# Side-chain preferences of a nanobody modelled against a triphosphate tunnel metalloenzyme

A phenylalanine on a loop of the target, a triphosphate tunnel metalloenzyme, was the landmark of this site: the starting nanobody gathered much of its CDR2 around that ring. All structures and outcomes here were computed rather than measured, so every effect on binding should be read as a prediction.

Target sequence: MGKEIERRFKLDGIPEGVDTVRFKLINQQFIVTGFEEVRVRKTVSGAIIKYNLTIKRGKGLERKETEVPITEQTYNRLVELSQHEPLEKVRYEVELENGKIAEIDRFFHDTSLVVVEVEFKTVEEAEQFKPPIWFGEEITRKSQYNSVDLWKSINGQGDQNNDIN

Starting nanobody: QVQLVESGGGLVQAGGSLRLSCAASGSISRIEAMGWYRQAPGKQRDFLAVINRRGRTIYADSVKGRFTISRDNAKNTAYLQMNSLKVEDTAVYYCAAYVDFFGGGEYWGQGTQVTVSS

Backbone model:
Amino acid sequence: MGKEIERRFKLDGIPEGVDTVRFKLINQQFIVTGFEEVRVRKTVSGAIIKYNLTIKRGKGLERKETEVPITEQTYNRLVELSQHEPLEKVRYEVELENGKIAEIDRFFHDTSLVVVEVEFKTVEEAEQFKPPIWFGEEITRKSQYNSVDLWKSINGQGDQNNDIN
Amino acid sequence: QVQLVESGGGLVQAGGSLRLSCAASGSISRIEAMGWYRQAPGKQRDFLAVINRRGRTIYADSVKGRFTISRDNAKNTAYLQMNSLKVEDTAVYYCAAYVDFFGGGEYWGQGTQVTVSS
């Protein structure tokens, strides 16, 4: 069980001249969405396809996280059990002037939404981070921009089903 | 083995249009997404557009409104319609395919040159 310390911002787009380190295609399906969030993710990057199951607890700046690799077969079986559309996005990795890597997500369901995330080793480092001028509104603590809530917005406006805990 | 073949490049005057095609062939189980990228001399490769298996698209801001990506799943082919071309659109254009399952991953074509003259 690790900790994830992360600040998140909205963007109007990627400014010119920002070097892209890596591009990834990411599909995510959520299995449990309540107190604990359980999701499966497929990531295509270069010659490699990775499949992971992730369990997250908490909200905001610091979250508890467990991530384990799963097989393609396990991923497909879990996705097949769902009648919901996956959350689909592309992720760019860019290097900031201070050497940190920012992850920028663009979403297939809502092309007007662009989110940047930066990870930190400690809460103190996160609080001291000064975002580049091209970062927009900070959304770290705004739950409607969490991946699970974006997924719900695609799938469940009429869905009153409580999450399975 | 997956092979990608781009076509449709060439010389065009500023303000003109071109349509690129990218056909995927070989042992293809399923193509999750197809995309277009370009690389101008001395620059890094830039993302332009991607279309997923469901037909949803993402565009780079620099080409939104001028370029349109589309896909024919039955032919495993992607298209890039480029309108209102500018001299700065001159580049080698690359197709990519993101293939699921066995033999999966990211595959690239060899590229096709697009030259926009003033």
């Amino acid at each position: 069980m690790g900790k994830e310390i992360e600040r998140r911002f909205k963007l109007d787009g990627i400014p010119e001249g920002v070097d892209t380190v890596r591009f990834k295609l990411i599909n995510q399906q959520f299995i449990v969405t309540g107190f604990e969030e359980v999701r499966v993710r497929k990531t295509v990057s270069g010659a490699i396809i990775k499949y992971n199951l992730t369990i997250k607890r908490g909200k905001g700046l610091e979250r508890k996280e467990t991530e384990v690799p799963i097989t393609e077969q396990t991923y497909n079986r879990l996705v097949e059990l769902s009648q919901h559309e996956p959350l689909e996005k592309v992720r760019y990795e860019v290097e900031l002037e201070n050497g940190k890597i920012a992850e920028i997500d663009r979403f297939f369901h809502d092309t007007s939404l662009v989110v940047v995330e930066v990870e930190f080793k400690t809460v103190e480092e996160a609080e001291q981070f000064k975002p580049p001028i091209w970062f927009g509104e900070e959304i770290t603590r705004k739950s409607q921009y969490n991946s699970v809530d974006l997924w719900k917005s695609i799938n469940g406006q009429g869905d009153q089903n409580n999450d399975i805990n | 083995q997956v092979q990608l073949v781009e076509s449709g490049g060439g010389l065009v005057q500023a303000g003109g249009s071109l349509r690129l095609s990218c056909a995927a062939s070989g042992s293809i189980s399923r193509i999750e997404a197809m995309g277009w990228y370009r690389q101008a001399p001395g620059k890094q490769r830039d993302f332009l557009a991607v279309i997923n298996r469901r037909g949803r698209t993402i565009y780079a801001d620099s080409v939104k409104g001028r370029f349109t990506i589309s896909r024919d799943n039955a032919k495993n082919t992607a298209y890039l319609q480029m309108n209102s071309l500018k001299v700065e659109d001159t580049a080698v254009y690359y197709c990519a395919a993101y293939v699921d399952f066995f033999g999966g991953g990211e595959y690239w074509g060899q590229g096709t040159q697009v030259t926009v003259s003033s």

Numbering runs sequentially along each chain and follows no antibody scheme. At the start, binder V50, N52, R56 and I58 lay against that phenylalanine, target F108, while binder Y98 covered target F23, L25 and V44. Binder E32 and D100 formed salt bridges with target K42, and binder N52 hydrogen-bonded to target E88. Each candidate was made from, and compared with, the best design so far, called the reference.

## Candidate 1: G104A

Binder G104 in CDR3 only grazed target A47 and I49. Its replacement by alanine was predicted to be neutral, and the reference was unchanged. The alanine rested against target I49, while binder Y98 lost its packing with target V44, so small changes may have cancelled.

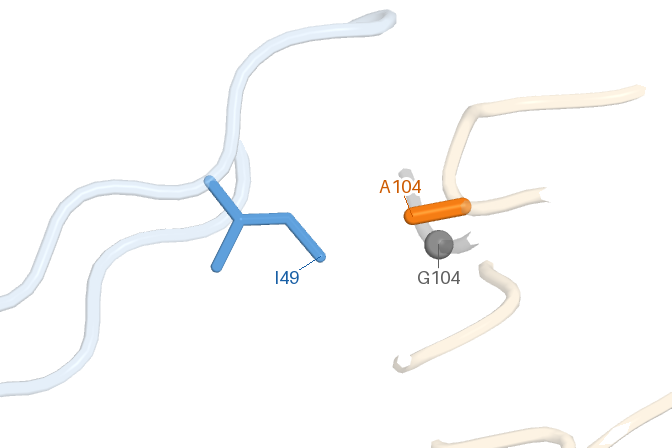
The G104A edit beside target I49, with the old side chain in gray, the new one in orange and the target in blue. Dashes in these pictures mark polar contacts in a single prediction; only those that persist from model to model count as bonds in the text.

## Candidate 2: V99R

Arginine replaced binder V99, a CDR3 residue in marginal contact with target I49. The candidate ranked far lower and was dropped. It could not be placed reliably on the target. A long, charged side chain may have disturbed the shape of CDR3.

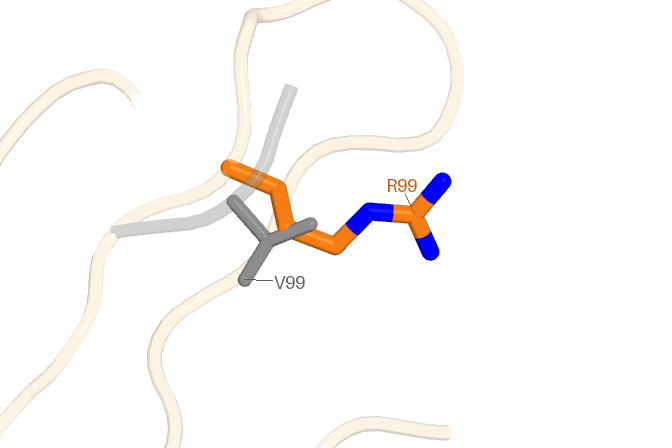
The V99R variant laid onto the reference pose, with no target residue near enough to draw.

## Candidate 3: E32S+R56Y

Binder E32 in CDR1 lay against target L25, hydrogen-bonded to N27 and paired with K42, although it sat near the like charge of E88. Binder R56 in CDR2 bridged to target E85 and leaned on F108. Changing them to serine and tyrosine gave a predicted loss, and neither edit was kept.

Binder S32 scarcely reached the target, and Y56 met target F108 and H109 without replacing the charge pair. Binder R54 also lost its bridge to target E88. The missing salt bridges probably outweighed any relief of repulsion, though the edits were not tested apart.

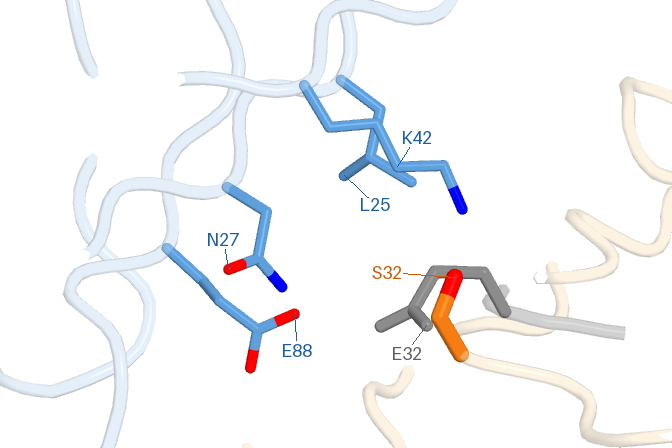
The E32S edit with target L25, N27, K42 and E88.

## Candidate 4: T57L+D100I

Hydrophobic residues replaced binder T57, which brushed target F108 and T111, and binder D100, which formed a salt bridge with target K42. The pair was predicted to be strongly deleterious and was discarded. No dependable binding geometry emerged. Removing a charge partner of the target lysine was a plausible cause, but the leucine may also have contributed.

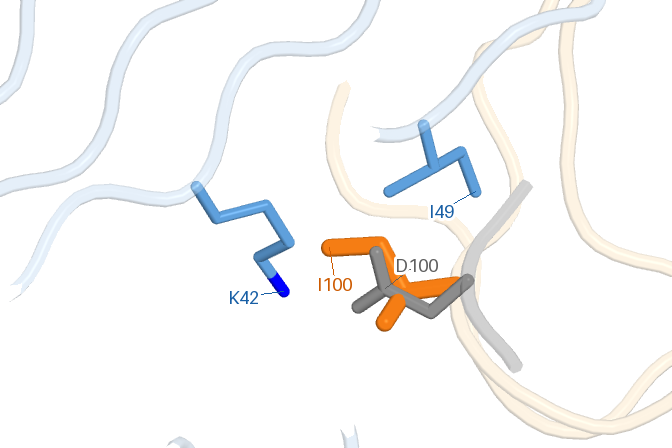
The D100I edit with target K42 and I49.

## Candidate 5: A33L+Y59D

Binder A33 in CDR1, only just in reach of target L25, became leucine, and binder Y59 in CDR2, at the edge of target R106, became aspartate. This candidate was expected to be a stronger binder and became the reference.

Binder L33 nestled among target F23, L25 and F108, and binder D59 made a backbone hydrogen bond to target R106. Some polar contacts disappeared, including the bridges from binder R54 to target E88 and from binder D61 to target R106. Filling a hydrophobic gap probably helped offset them, although this comparison could not divide the credit between the edits.

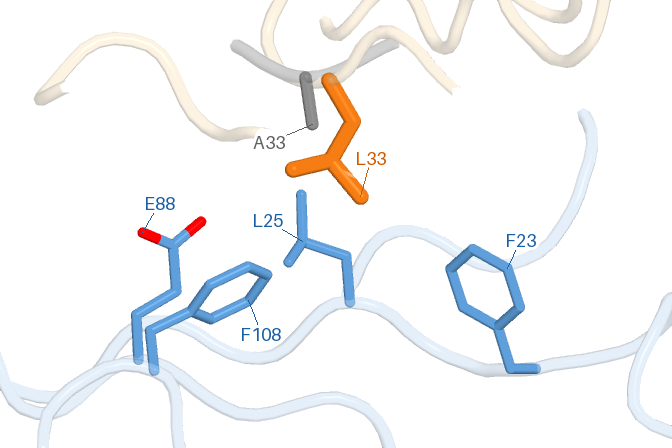
The A33L edit with target F23, L25, E88 and F108.

## Candidate 6: L33P+F101Y

Proline replaced binder L33, which contacted target F23, L25 and F108, and tyrosine replaced binder F101, which by now only skimmed target I49. A large predicted loss followed, so the reference stood.

The proline kept only target L25. The tyrosine lay against target E72, an acid that binder D100 now approached too. Lost packing with the target's aromatic rings seemed the likeliest cause, perhaps compounded by backbone strain and charge repulsion.

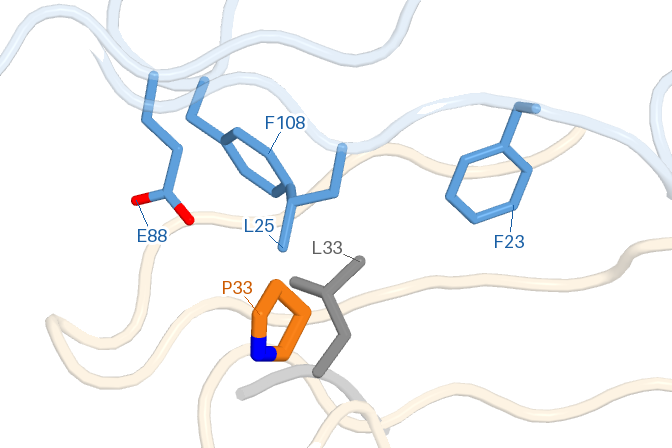
The L33P edit with target F23, L25, E88 and F108.

## Candidate 7: F101K

Binder F101, with its glancing contact to target I49, was changed to lysine. The candidate ranked about level with the reference and was not adopted. The lysine came just within reach of target E72 but formed no salt bridge. Binder D100 again neared that acid, which suggested that this repulsion alone did not explain the previous loss.

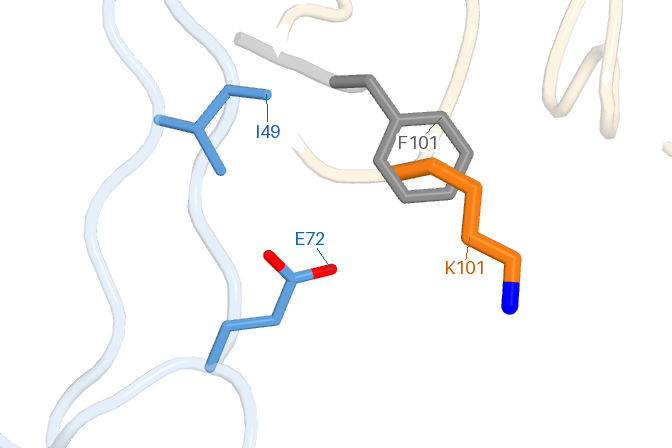
The F101K edit with target I49 and E72.

## Candidate 8: F102P+E106D

In CDR3, proline replaced binder F102, which had no persistent target contact, and aspartate replaced binder E106, by now only loosely touching target V21 and G46. The combination was predicted to be beneficial, and both edits were carried forward.

Neither new residue made much contact. However, binder G103 gained a main-chain hydrogen bond with target A47, and binder framework residue Y37 gained a hydrogen bond to the backbone of target T20. Proline may have settled the loop into a suitable shape, though its effect was not separated from that of the shorter acid.

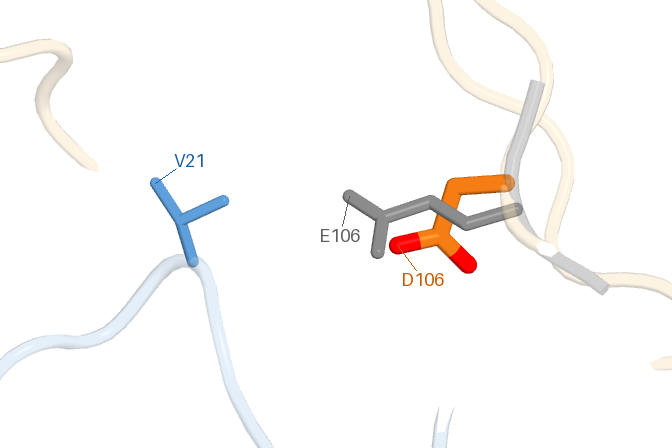
The E106D edit with target V21.

## Candidate 9: P102F+G105S

Binder P102, lightly touching target A47 and I49, reverted to phenylalanine, while binder G105, lightly touching target G46 and A47, became serine. The result was inferior by the score and was set aside.

The phenylalanine again found no lasting partner. The serine made a main-chain hydrogen bond with target G46, but the one between binder G103 and target A47 vanished. This fitted a loop-shaping role for proline, although losing the glycine could also have mattered.

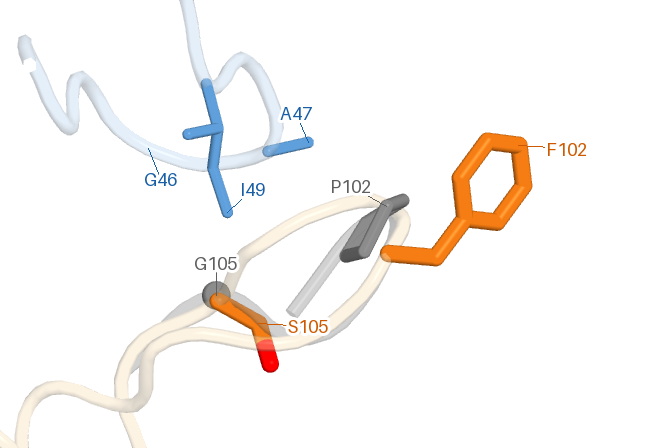
The G105S and P102F edits with target G46, A47 and I49.

## Candidate 10: T57N+D100E

Asparagine replaced binder T57, on the fringe of target F108 and T111, and glutamate replaced binder D100, a salt-bridge partner of target K42. The candidate was expected to be a much weaker binder and was rejected.

The asparagine stayed as peripheral as the threonine, while the glutamate failed to keep the bridge despite its identical charge. A bridge that the reference had between binder R30 and target E72 was also lost, as was some CDR2 packing. The length of the acid probably mattered, but both edits tried at binder position 100 came with an edit at 57.

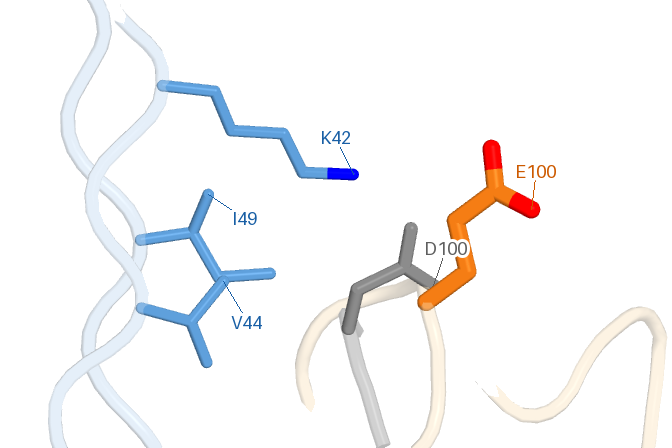
The D100E edit with target K42, V44 and I49.

## Candidate 11: Y98A

Binder Y98 in CDR3, whose ring rested on target F23, was cut back to alanine. This ranked far lower, and the tyrosine stayed. The alanine merely grazed target V44, and binder Y37 shifted its packing from target V21 to F23. That rearrangement apparently could not make up for the missing aromatic surface.

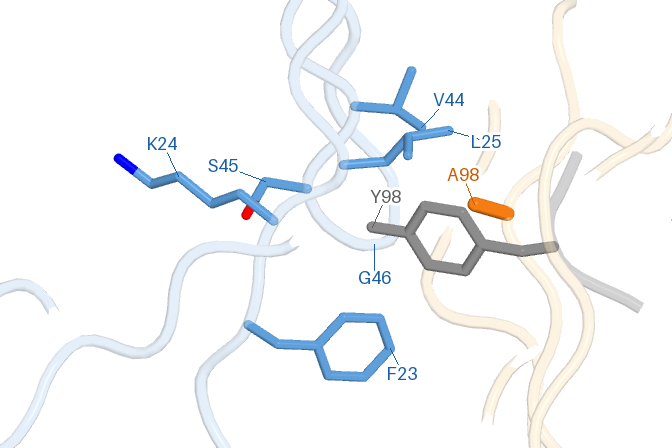
The Y98A edit with target F23, K24, L25, V44, S45 and G46.

## Candidate 12: N52H

Histidine replaced binder N52 in CDR2, which hydrogen-bonded to target E88 and fitted against both E88 and F108. The edit was predicted to be highly deleterious and was not kept. The modelling gave no trustworthy placement of the binder. The bulkier ring may have been unable to reproduce the amide's hydrogen bond in so narrow a space.

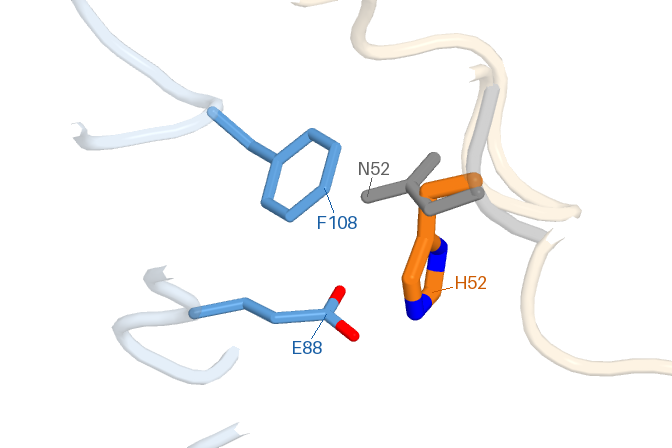
The N52H variant laid onto the reference pose, with target E88 and F108.

## Candidate 13: L33N

Binder L33, seated among target F23, L25 and F108, became asparagine, which is similar in size but polar. The predicted loss was large, and leucine was retained.

Like proline, asparagine held on to target L25 alone. The hydrogen bonds from binder Y37 and G103 to the target backbone also disappeared. As a single edit, this supported the inference that the position needed a nonpolar side chain long enough to reach both rings.

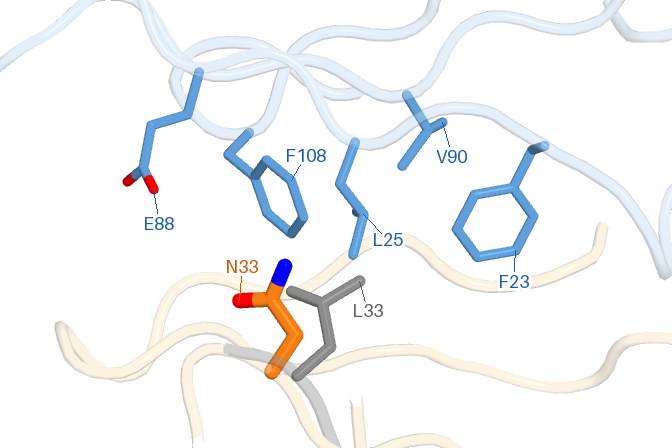
The L33N edit with target F23, L25, E88, V90 and F108.

## Candidate 14: V99E

Glutamate replaced binder V99, which now made faint contact with target V44. By the score it was far inferior, leaving the reference in place. The glutamate touched the target just as faintly, but binder E32 lost its bridge to target K42 and binder R56 left target H109. Together with the arginine result, this suggested that a long side chain of either charge unsettled the interface indirectly.

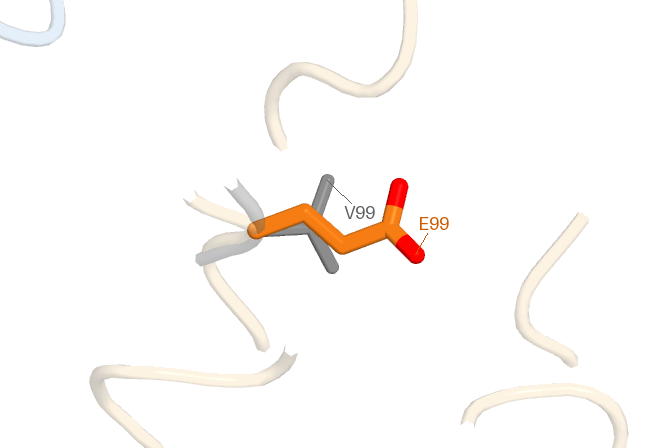
The V99E edit, with no target residue near enough to draw.

## Candidate 15: G103S+G105A

Serine replaced binder G103, which shared a main-chain hydrogen bond with target A47, and alanine replaced binder G105, which skirted target G46 and A47. The pair ranked far below the reference and was dropped.

That hydrogen bond was lost, as was the bridge from binder R30 to target E72. Glycine permits backbone angles that other residues disfavor, and the loop may have needed this freedom at either position or both.

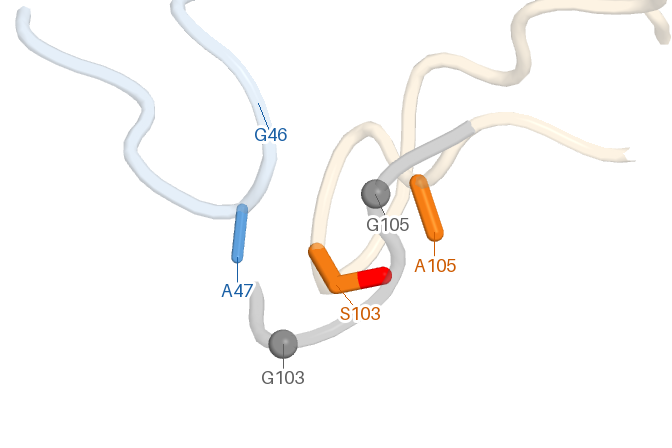
The G103S and G105A edits with target G46 and A47.

## Candidate 16: V99T

Binder V99, still in slight contact with target V44, was changed to threonine. The edit brought a predicted gain and entered the reference.

Threonine touched target V44 no more than valine had, and the only added contact was packing between binder R56 and target E85. The contacts did not readily explain the gain. Unlike arginine and glutamate, threonine kept valine's compact, uncharged, branched shape, which may be why it was accommodated.

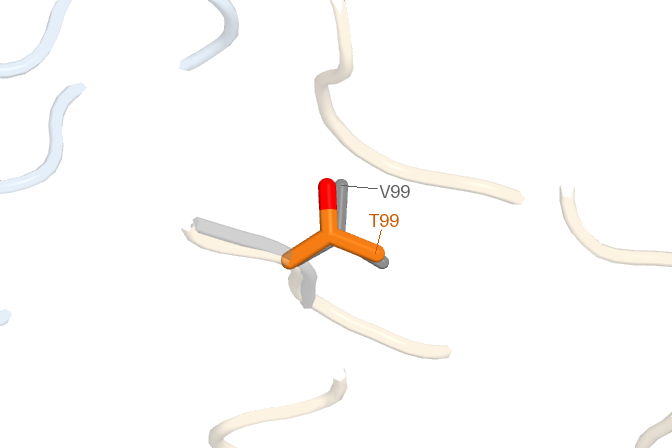
The V99T edit, with no target residue near enough to draw.

## The design with A33L+Y59D+V99T+F102P+E106D

Candidate 16 was the best design overall. It ranked far higher than the starting nanobody, and its interface was predicted with confidence.

Final nanobody: QVQLVESGGGLVQAGGSLRLSCAASGSISRIELMGWYRQAPGKQRDFLAVINRRGRTIDADSVKGRFTISRDNAKNTAYLQMNSLKVEDTAVYYCAAYTDFPGGGDYWGQGTQVTVSS

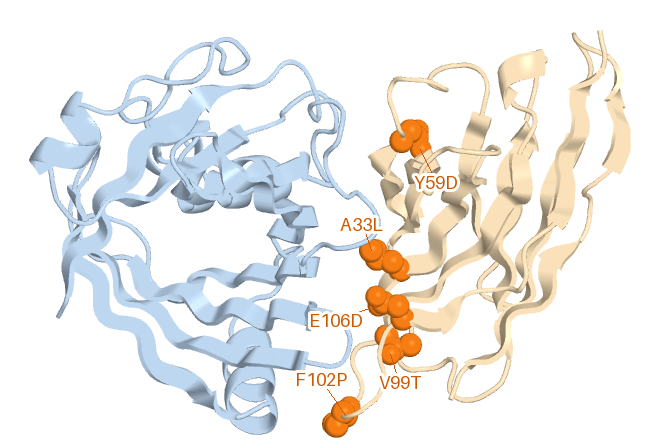
The whole final complex, with the target in pale blue, the binder in pale orange and the side chains that differ from the start as orange spheres.

## What the predictions favored at this site

The predictions favored hydrophobic cover over target F23, L25 and F108. A leucine at binder position 33 spanned that patch, an aromatic residue at binder 98 met target F23, and binder V50 and I58, which were never varied, flanked target F108. Around this core, the preferred binder had a small amide at 52 for target E88, glutamate at 32 and aspartate at 100 for target K42, and arginine at 56 for target E85. The evidence for these charged positions came only from paired edits.

In the binder's CDR3, shape appeared to count alongside contact. The predictions favored threonine at 99 and, again from paired edits, proline at 102 with glycines at 103 and 105. The aspartates at 59 and 106 accompanied predicted gains but were never tested alone, while lysine at 101 and alanine at 104 were tolerated.

The binder changes to avoid, by these predictions, were proline or a polar amide at 33, histidine at 52, removal of the ring at 98 and long charged residues at 99. Combinations that broke a salt bridge to target K42 or replaced binder G103 or G105 were also disfavored.